# Fitting a nanobody to a Treponema DUF7683 domain

A protein surface that mixes greasy side chains with charges and exposed backbone poses a chemical problem. A binder gains by covering the greasy parts, but every polar group it strips of water needs a new partner. Here a nanobody faces such a surface on a DUF7683 domain-containing protein from Treponema. All structures and binding outcomes below come from computation, not experiment.

Target sequence: MLERSITIFDNKTELLIKEIVITPNFSLLKKKYKEELNTDPLLYYEYEIKKDDVEFYKKLIDIDFEFDKYSYFLSCSEVK

Starting nanobody: EVQLVESGGGLVQAGGSLRLSCVASGISIEDDLLAWYRQPPGNERDWVATIYLEVTIYADSVKGRFTVSRDNAKNTLYLQMNSLEPEDTATYYCWDEDNLIWGQGTLVTVSS

The two are predicted to dock like this:
């Protein structure tokens, strides 16, 4: 299973503190990451979520971003 | 109405081969991320294979035995299943991740 998630890391410790599984419409991801598809067509790589990306990700999950404390990534893994 | 309809399931002996089809209507699948999943009796739905454009990936349990493909002119997704094992017994579903649509499923039974 291709499982997409938002992974959250503590900025101070650099440890993963939470992983939120998401099921985004792939059409939305294709538009967001159009240039990245040239080298990563399934969006397997991790992509950092920055302040400019918040409006896009608020459409996918209900989360309050705290960039001072945490780093957020779009992640993809193969699971059973 | 947008639909995915699987077909080609049935009873097959271990070591045999089977080809599943998933025909889409009401949408074009040419530019979509498509996948096959399977649900063994009494178990969770498991991922089998994914195709997007020319990229294919497979679950470890089916690598080398199964091949996912598509025919854009027929708006159809395929799963070629070779060297079937009893553990492959399941209802097989197609999935369109761009539209978030499941097919109805087709049952594959592999006898020893």
């Amino acid at each position: 299973m291709l499982e997409r998630s938002i992974t959250i890391f503590d900025n101070k410790t650099e440890l993963l503190i939470k992983e939120i599984v998401i099921t985004p419409n792939f059409s939305l991801l294709k538009k967001k990451y159009k240039e990245e598809l040239n080298t990563d067509p399934l969006l397997y790589y991790e992509y950092e979520i920055k302040k400019d990306d918040v409006e896009f990700y608020k459409k996918l999950i209900d989360i309050d971003f705290e960039f001072d404390k945490y780093s957020y990534f779009l992640s993809c893994s193969e699971v059973k | 109405e947008v639909q995915l309809v699987e077909s080609g399931g049935g009873l097959v002996q271990a070591g045999g081969s089977l080809r599943l089809s998933c025909v889409a209507s009401g949408i074009s699948i040419e530019d979509d991320l498509l996948a096959w999943y399977r649900q063994p009796p009494g178990n969770e739905r498991d991922w089998v294979a994914t195709i997007y454009l020319e990229v294919t990936i497979y679950a470890d349990s089916v690598k080398g035995r199964f091949t996912v493909s598509r025919d854009n002119a027929k708006n159809t997704l395929y799963l070629q299943m070779n060297s079937l094992e009893p553990e492959d017994t399941a209802t097989y579903y197609c999935w369109d991740e761009d539209n978030l649509i499941w097919g109805q499923g087709t049952l594959v039974t592999v006898s020893s």

Numbering runs sequentially along each chain, without an antibody scheme. The starting nanobody has no reliably modelled position on the target, and each mutant is built from the best design so far and compared with it.

## CDR3 and CDR2 meet the target

What does E97Q do in the nanobody's CDR3? With the starting complex uncertain, E97 has no contacts to assign.

Prediction: The mutation is predicted to boost binding, and it is kept. Q97 hydrogen bonds to the backbone of target P24, pairs its own backbone with that of target F26, and rests against F26. Glutamine's amide can donate a hydrogen bond to a backbone carbonyl, which charged glutamate cannot, and that probably helps.

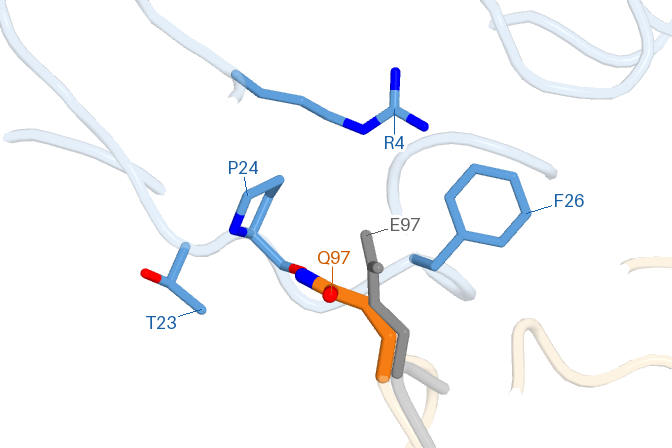
E97Q near target R4, T23, P24 and F26, with the old side chain in gray, the new one in orange and target residues in blue. Dashes in these pictures mark polar contacts in a single prediction; only those that persist from model to model count as bonds in the text.

How does I57L fare in CDR2, where I57 lies against target L2?

Prediction: This mutant is superior by the score and becomes the best design so far. L57 touches the same leucine, so the contacts do not explain the gain; the different branching may simply fit better.

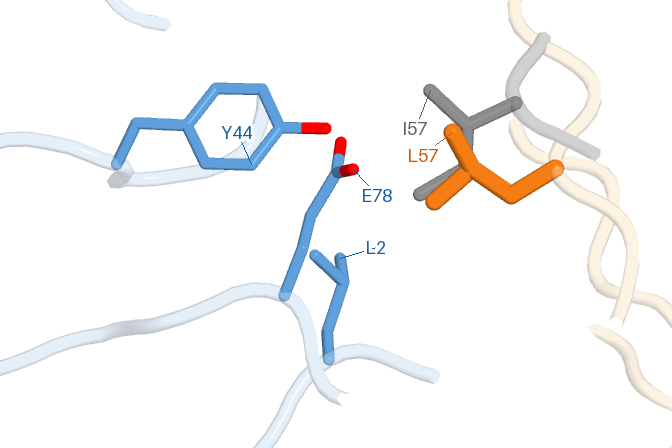
I57L with target L2, Y44 and E78.

## CDR3 beside the target helix

What happens with L100S? Nanobody L100 leans on target N25, just before the helix.

Prediction: The predicted effect is strongly negative, so leucine stays. S100 only grazes N25, suggesting that serine is too small to cover this spot.

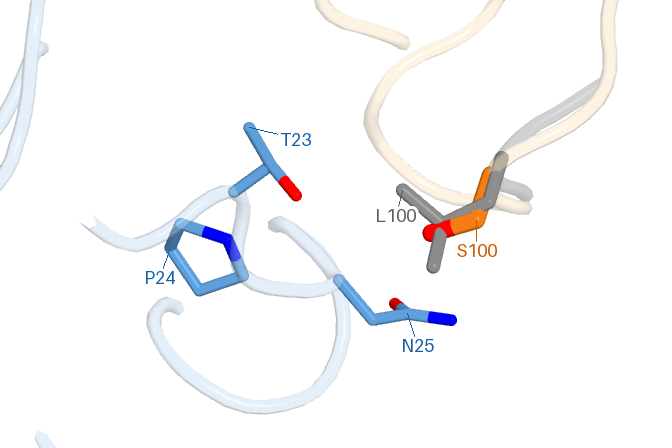
L100S with target T23, P24 and N25.

What about its neighbor, D98Y? Nanobody D98 hydrogen bonds to the backbone of target N25 and S27, makes a further hydrogen bond to S27, sits against F26 and S27, and forms a salt bridge with target K30.

Prediction: The mutant is predicted to bind far worse and is dropped. The complex can no longer be modelled reliably. A bulky, neutral ring probably cannot replace a compact carboxylate that satisfies both backbone and lysine.

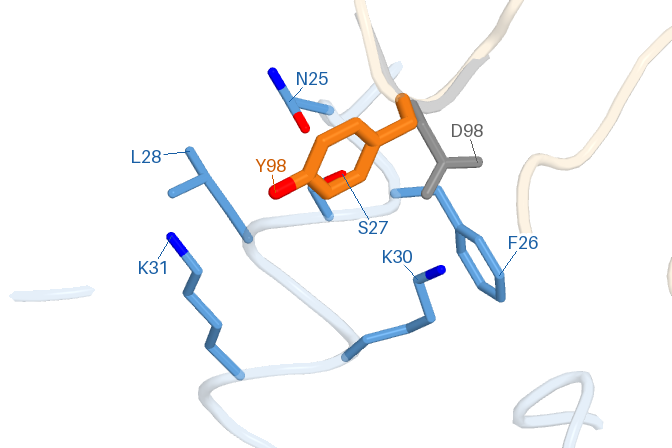
D98Y overlaid on the earlier design's pose, with target N25, F26, S27, L28, K30 and K31.

## CDR2 and the target's leucines

How do V55Y and L57M work together? Nanobody V55 touches target L42, while L57 touches target L2.

Prediction: The pair is predicted to be advantageous, and both are carried forward. Y55 reaches target P41 as well as L42, and M57 stays on L2. The ring's broader coverage is a plausible benefit, though this mutant cannot separate the two changes.

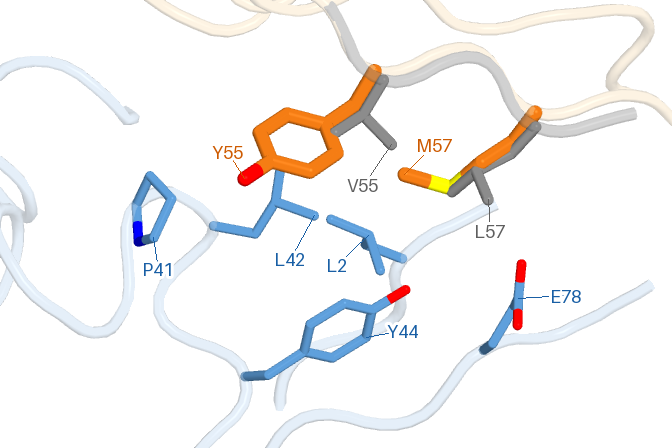
L57M and V55Y with target L2, P41, L42, Y44 and E78.

What comes of combining T56I, M57F and Q97E? Nanobody T56 has no lasting target contact, M57 meets target L2, and Q97 hydrogen bonds to the backbone of target P24 and F26.

Prediction: The set is predicted to be tolerated, with no real change, and is not adopted. I56 makes no lasting contact, F57 spreads over target L2, L42 and E78, and nanobody Y52 gains a hydrogen bond to the backbone of target P41. E97 stays against F26 and keeps that backbone pairing, but loses the bond to P24. Gains and losses may be cancelling.

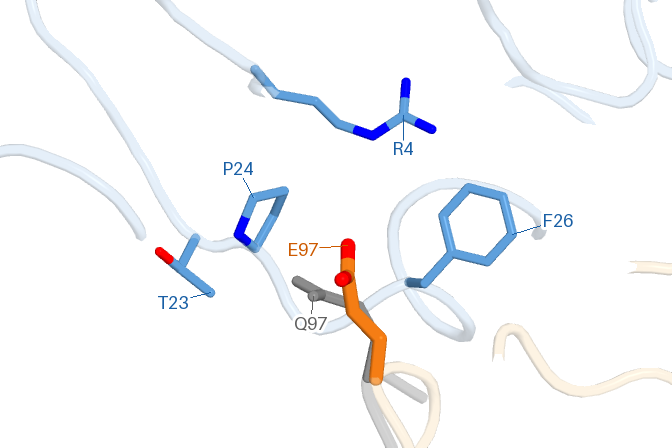
Q97E with target R4, T23, P24 and F26.

## CDR1, CDR3 and the target backbone

How does the nanobody respond to D31W, D98I and L100W? In CDR1, D31 has a backbone hydrogen bond with target K30. D98 engages target N25, F26, S27 and K30, and L100 lies against N25.

Prediction: Together they are predicted to diminish binding sharply, and none is kept. No dependable placement remains. Losing two carboxylates and adding two large rings could each do harm, so no single mutation can be blamed.

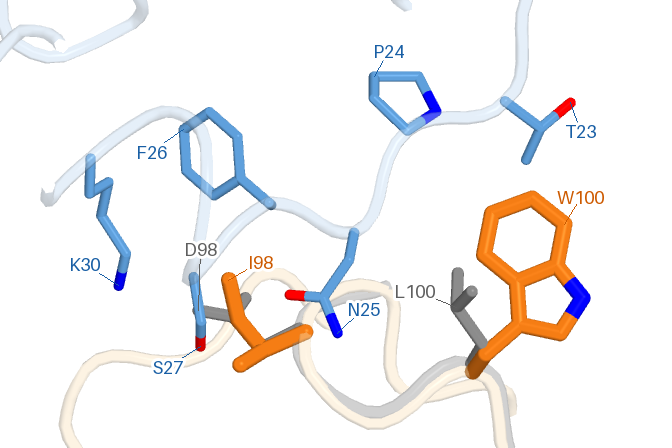
D98I and L100W overlaid on the earlier design's pose, with target T23, P24, N25, F26, S27 and K30.

What does Q97E do alone? Nanobody Q97 holds the backbone of target P24 and F26.

Prediction: The mutant is far inferior by the score, so glutamine stays. The modelled complex becomes uncertain, consistent with a need for the amide donor. In the earlier triple mutant, the CDR2 changes may have compensated for its loss.

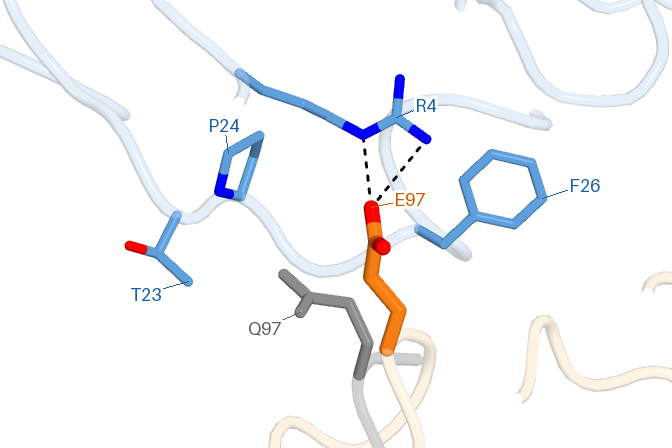
Q97E with target R4, T23, P24 and F26.

And what of Q97I, which replaces that same partner of target P24 and F26 with a hydrocarbon?

Prediction: It is predicted to be severely damaging and is discarded. Again the nanobody has no reliable position. Isoleucine is neutral, so avoiding negative charge appears insufficient; like glutamate, it has no side-chain donor for P24.

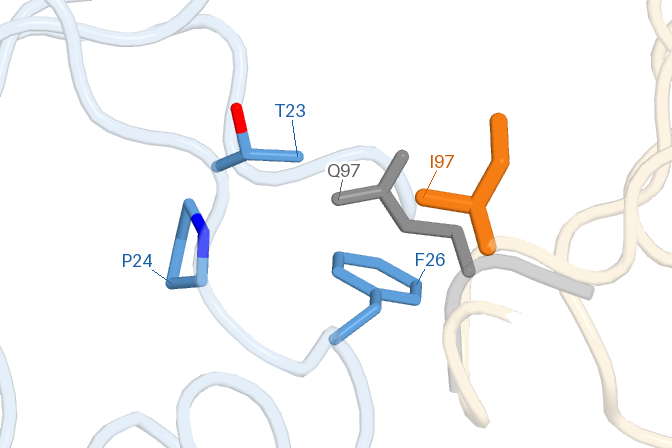
Q97I with target T23, P24 and F26.

## Around target F26 and L42

What is the effect of Y52F in CDR2? Y52 nestles against target F26 and L42.

Prediction: The predicted effect is negative, and tyrosine remains. F52 keeps both contacts and adds target K30 and P41, so touching more residues does not guarantee improvement. The hydroxyl may suit this partly polar setting, but the contacts do not establish why.

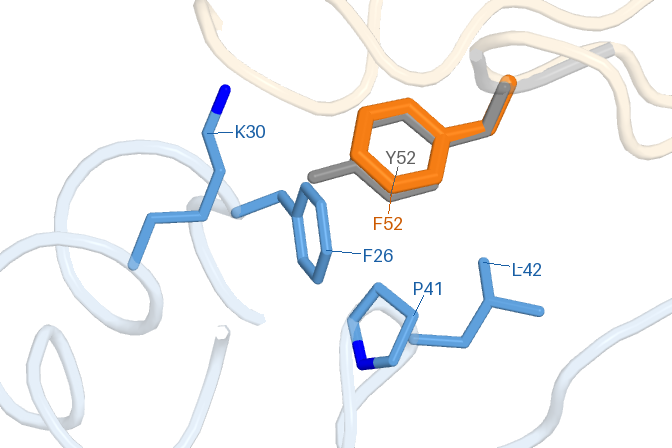
Y52F with target F26, K30, P41 and L42.

How does D98I behave by itself? Nanobody D98 hydrogen bonds to target N25 and S27, touches F26 and pairs with K30.

Prediction: This mutant is predicted to bind much worse and is set aside. Its placement is unreliable, as with tyrosine here. Since two differently shaped replacements both fare badly, the missing carboxylate is the likely cause.

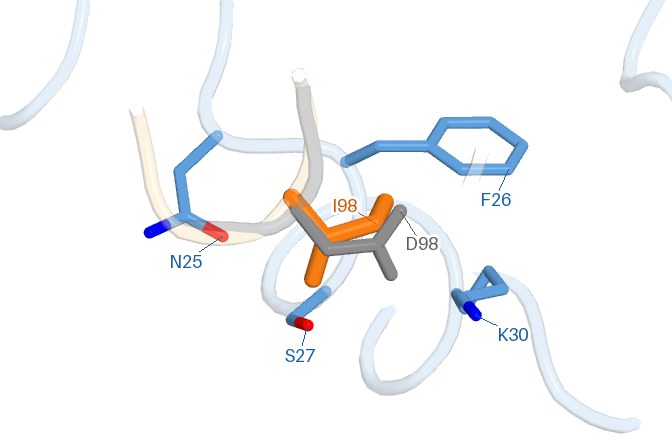
D98I overlaid on the earlier design's pose, with target N25, F26, S27 and K30.

What happens on reverting with Y55V? Nanobody Y55 covers target P41 and L42.

Prediction: The reversion is predicted to diminish binding, so Y55 stays. Valine reaches only L42. With M57 held constant, this shows that tyrosine makes its own contribution, perhaps by covering more surface.

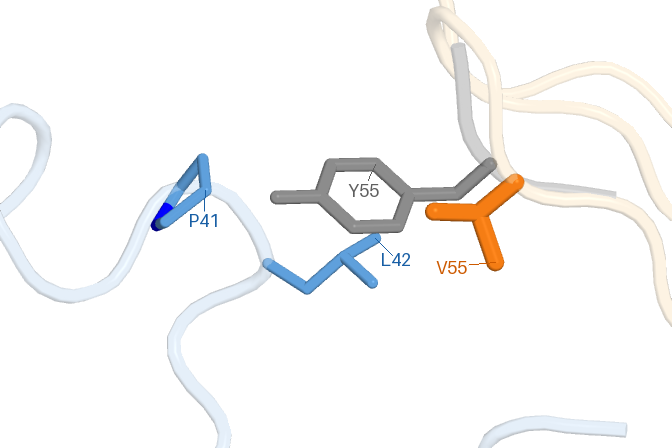
Y55V with target P41 and L42.

## CDR1 and CDR2 beside the target's strands and loop

What do I29V, T56I and M57F do as a set? Nanobody I29 and T56 have no persistent target contacts, and M57 rests on target L2.

Prediction: The combination is predicted to boost binding, and all three are kept. V29 and I56 still make no persistent contacts, while F57 touches target L2 and E78. Nanobody D98 also gains a backbone-to-backbone hydrogen bond with target S27. The ring may cover the strands better, but the other two mutations could matter through loop shape, and none is tested alone.

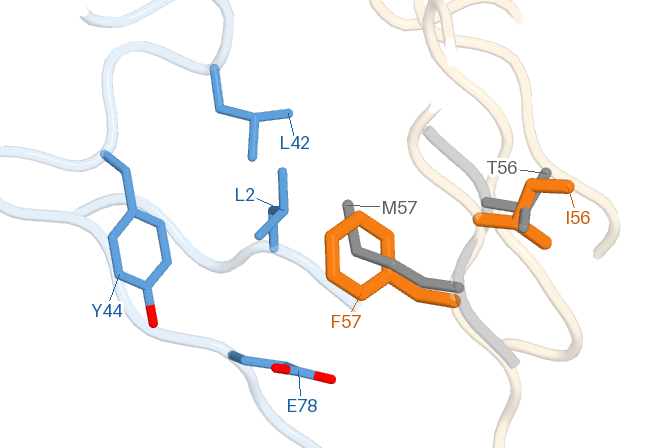
M57F and T56I with target L2, L42, Y44 and E78.

What does Y55V do in this new background, where nanobody Y55 touches only target L42?

Prediction: The mutant is far inferior by the score, and tyrosine is retained. V55 still meets L42, and nanobody L53 picks up target P41. These contacts do not account for so large a drop.

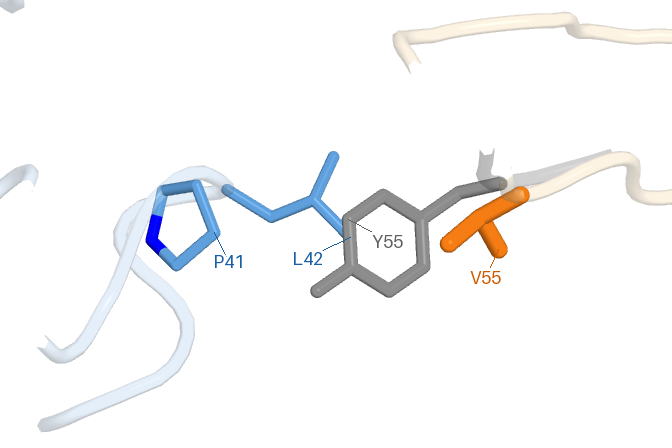
Y55V with target P41 and L42.

## The CDR3 edge and CDR2 side chains

How do N99D and L100Y fare? Nanobody N99 just brushes target N25 and S27, and L100 lies against N25.

Prediction: The predicted effect is negative, so neither is kept. D99 remains marginal, while Y100 touches target T23 and N25, and nanobody W95 also reaches T23. However, D98 loses its hydrogen bond to the N25 backbone and its backbone pairing with S27. Either mutation may shift the loop, trading those bonds for less useful packing.

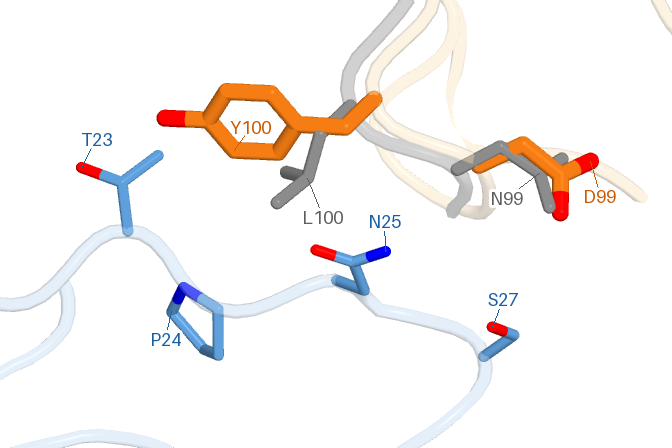
L100Y and N99D with target T23, P24, N25 and S27.

What follows from F57Y, D98E and L100K? Nanobody F57 meets target L2 and E78, D98 engages target N25 through S27 and K30, and L100 touches N25.

Prediction: The trio is predicted to be highly damaging and is dropped. The complex cannot be placed with confidence. Glutamate keeps the charge but may be too long for aspartate's position, although the added hydroxyl or lysine could also be responsible.

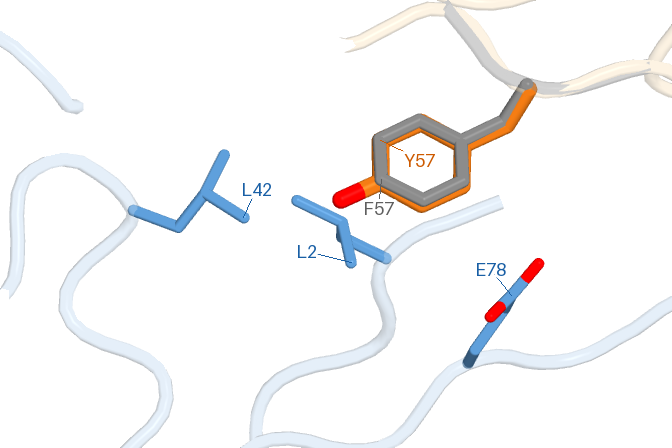
F57Y overlaid on the earlier design's pose, with target L2, L42 and E78.

What does Y55H do to the nanobody's contact with target L42?

Prediction: The mutant is predicted to bind worse, and Y55 stays. H55 still touches L42. Histidine and valine are both smaller than tyrosine, so the extent of coverage may matter more than the contact alone.

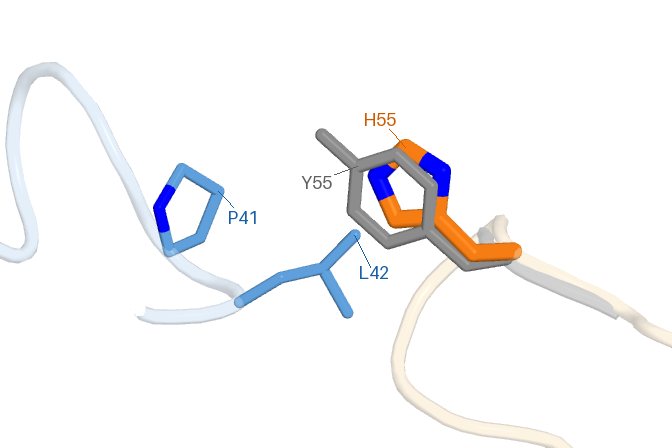
Y55H with target P41 and L42.

## What this target wants

The best design overall carries I29V, V55Y, T56I, I57F and E97Q. It is predicted to bind far better than the start, with a confidently modelled interface.

Final nanobody: EVQLVESGGGLVQAGGSLRLSCVASGISVEDDLLAWYRQPPGNERDWVATIYLEYIFYADSVKGRFTVSRDNAKNTLYLQMNSLEPEDTATYYCWDQDNLIWGQGTLVTVSS

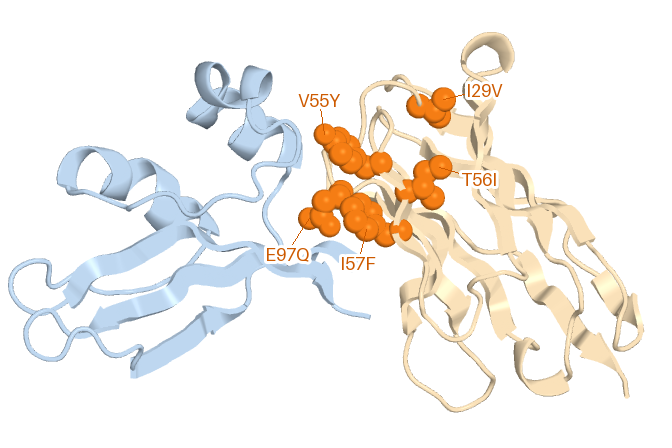
The whole final complex, with the target in pale blue, the nanobody in pale orange and side chains that differ from the start as orange spheres.

The predictions favor precise polar chemistry in CDR3. Nanobody Q97 offers an amide to the backbone of target P24, D98 offers a short carboxylate to the start of the helix and target K30, and L100 supplies moderate hydrophobic bulk against target N25.

In CDR2 they favor aromatic coverage: Y52 against target F26 and L42, and Y55 against L42. F57 over target L2 and E78 belongs to the best combination, though its own contribution is not isolated. Around this core, nanobody D31 bonds with target K30, L33 touches target F26, and framework W47 and D60 meet target M1 and K80. Nanobody K63 sits near the like-charged K80, an untested possible liability.

The predictions argue against removing the amide at nanobody position 97 or the carboxylate at 98, shrinking 55 or 100, and taking the hydroxyl from 52. They also caution against adding packing at the expense of hydrogen bonds to the target's backbone.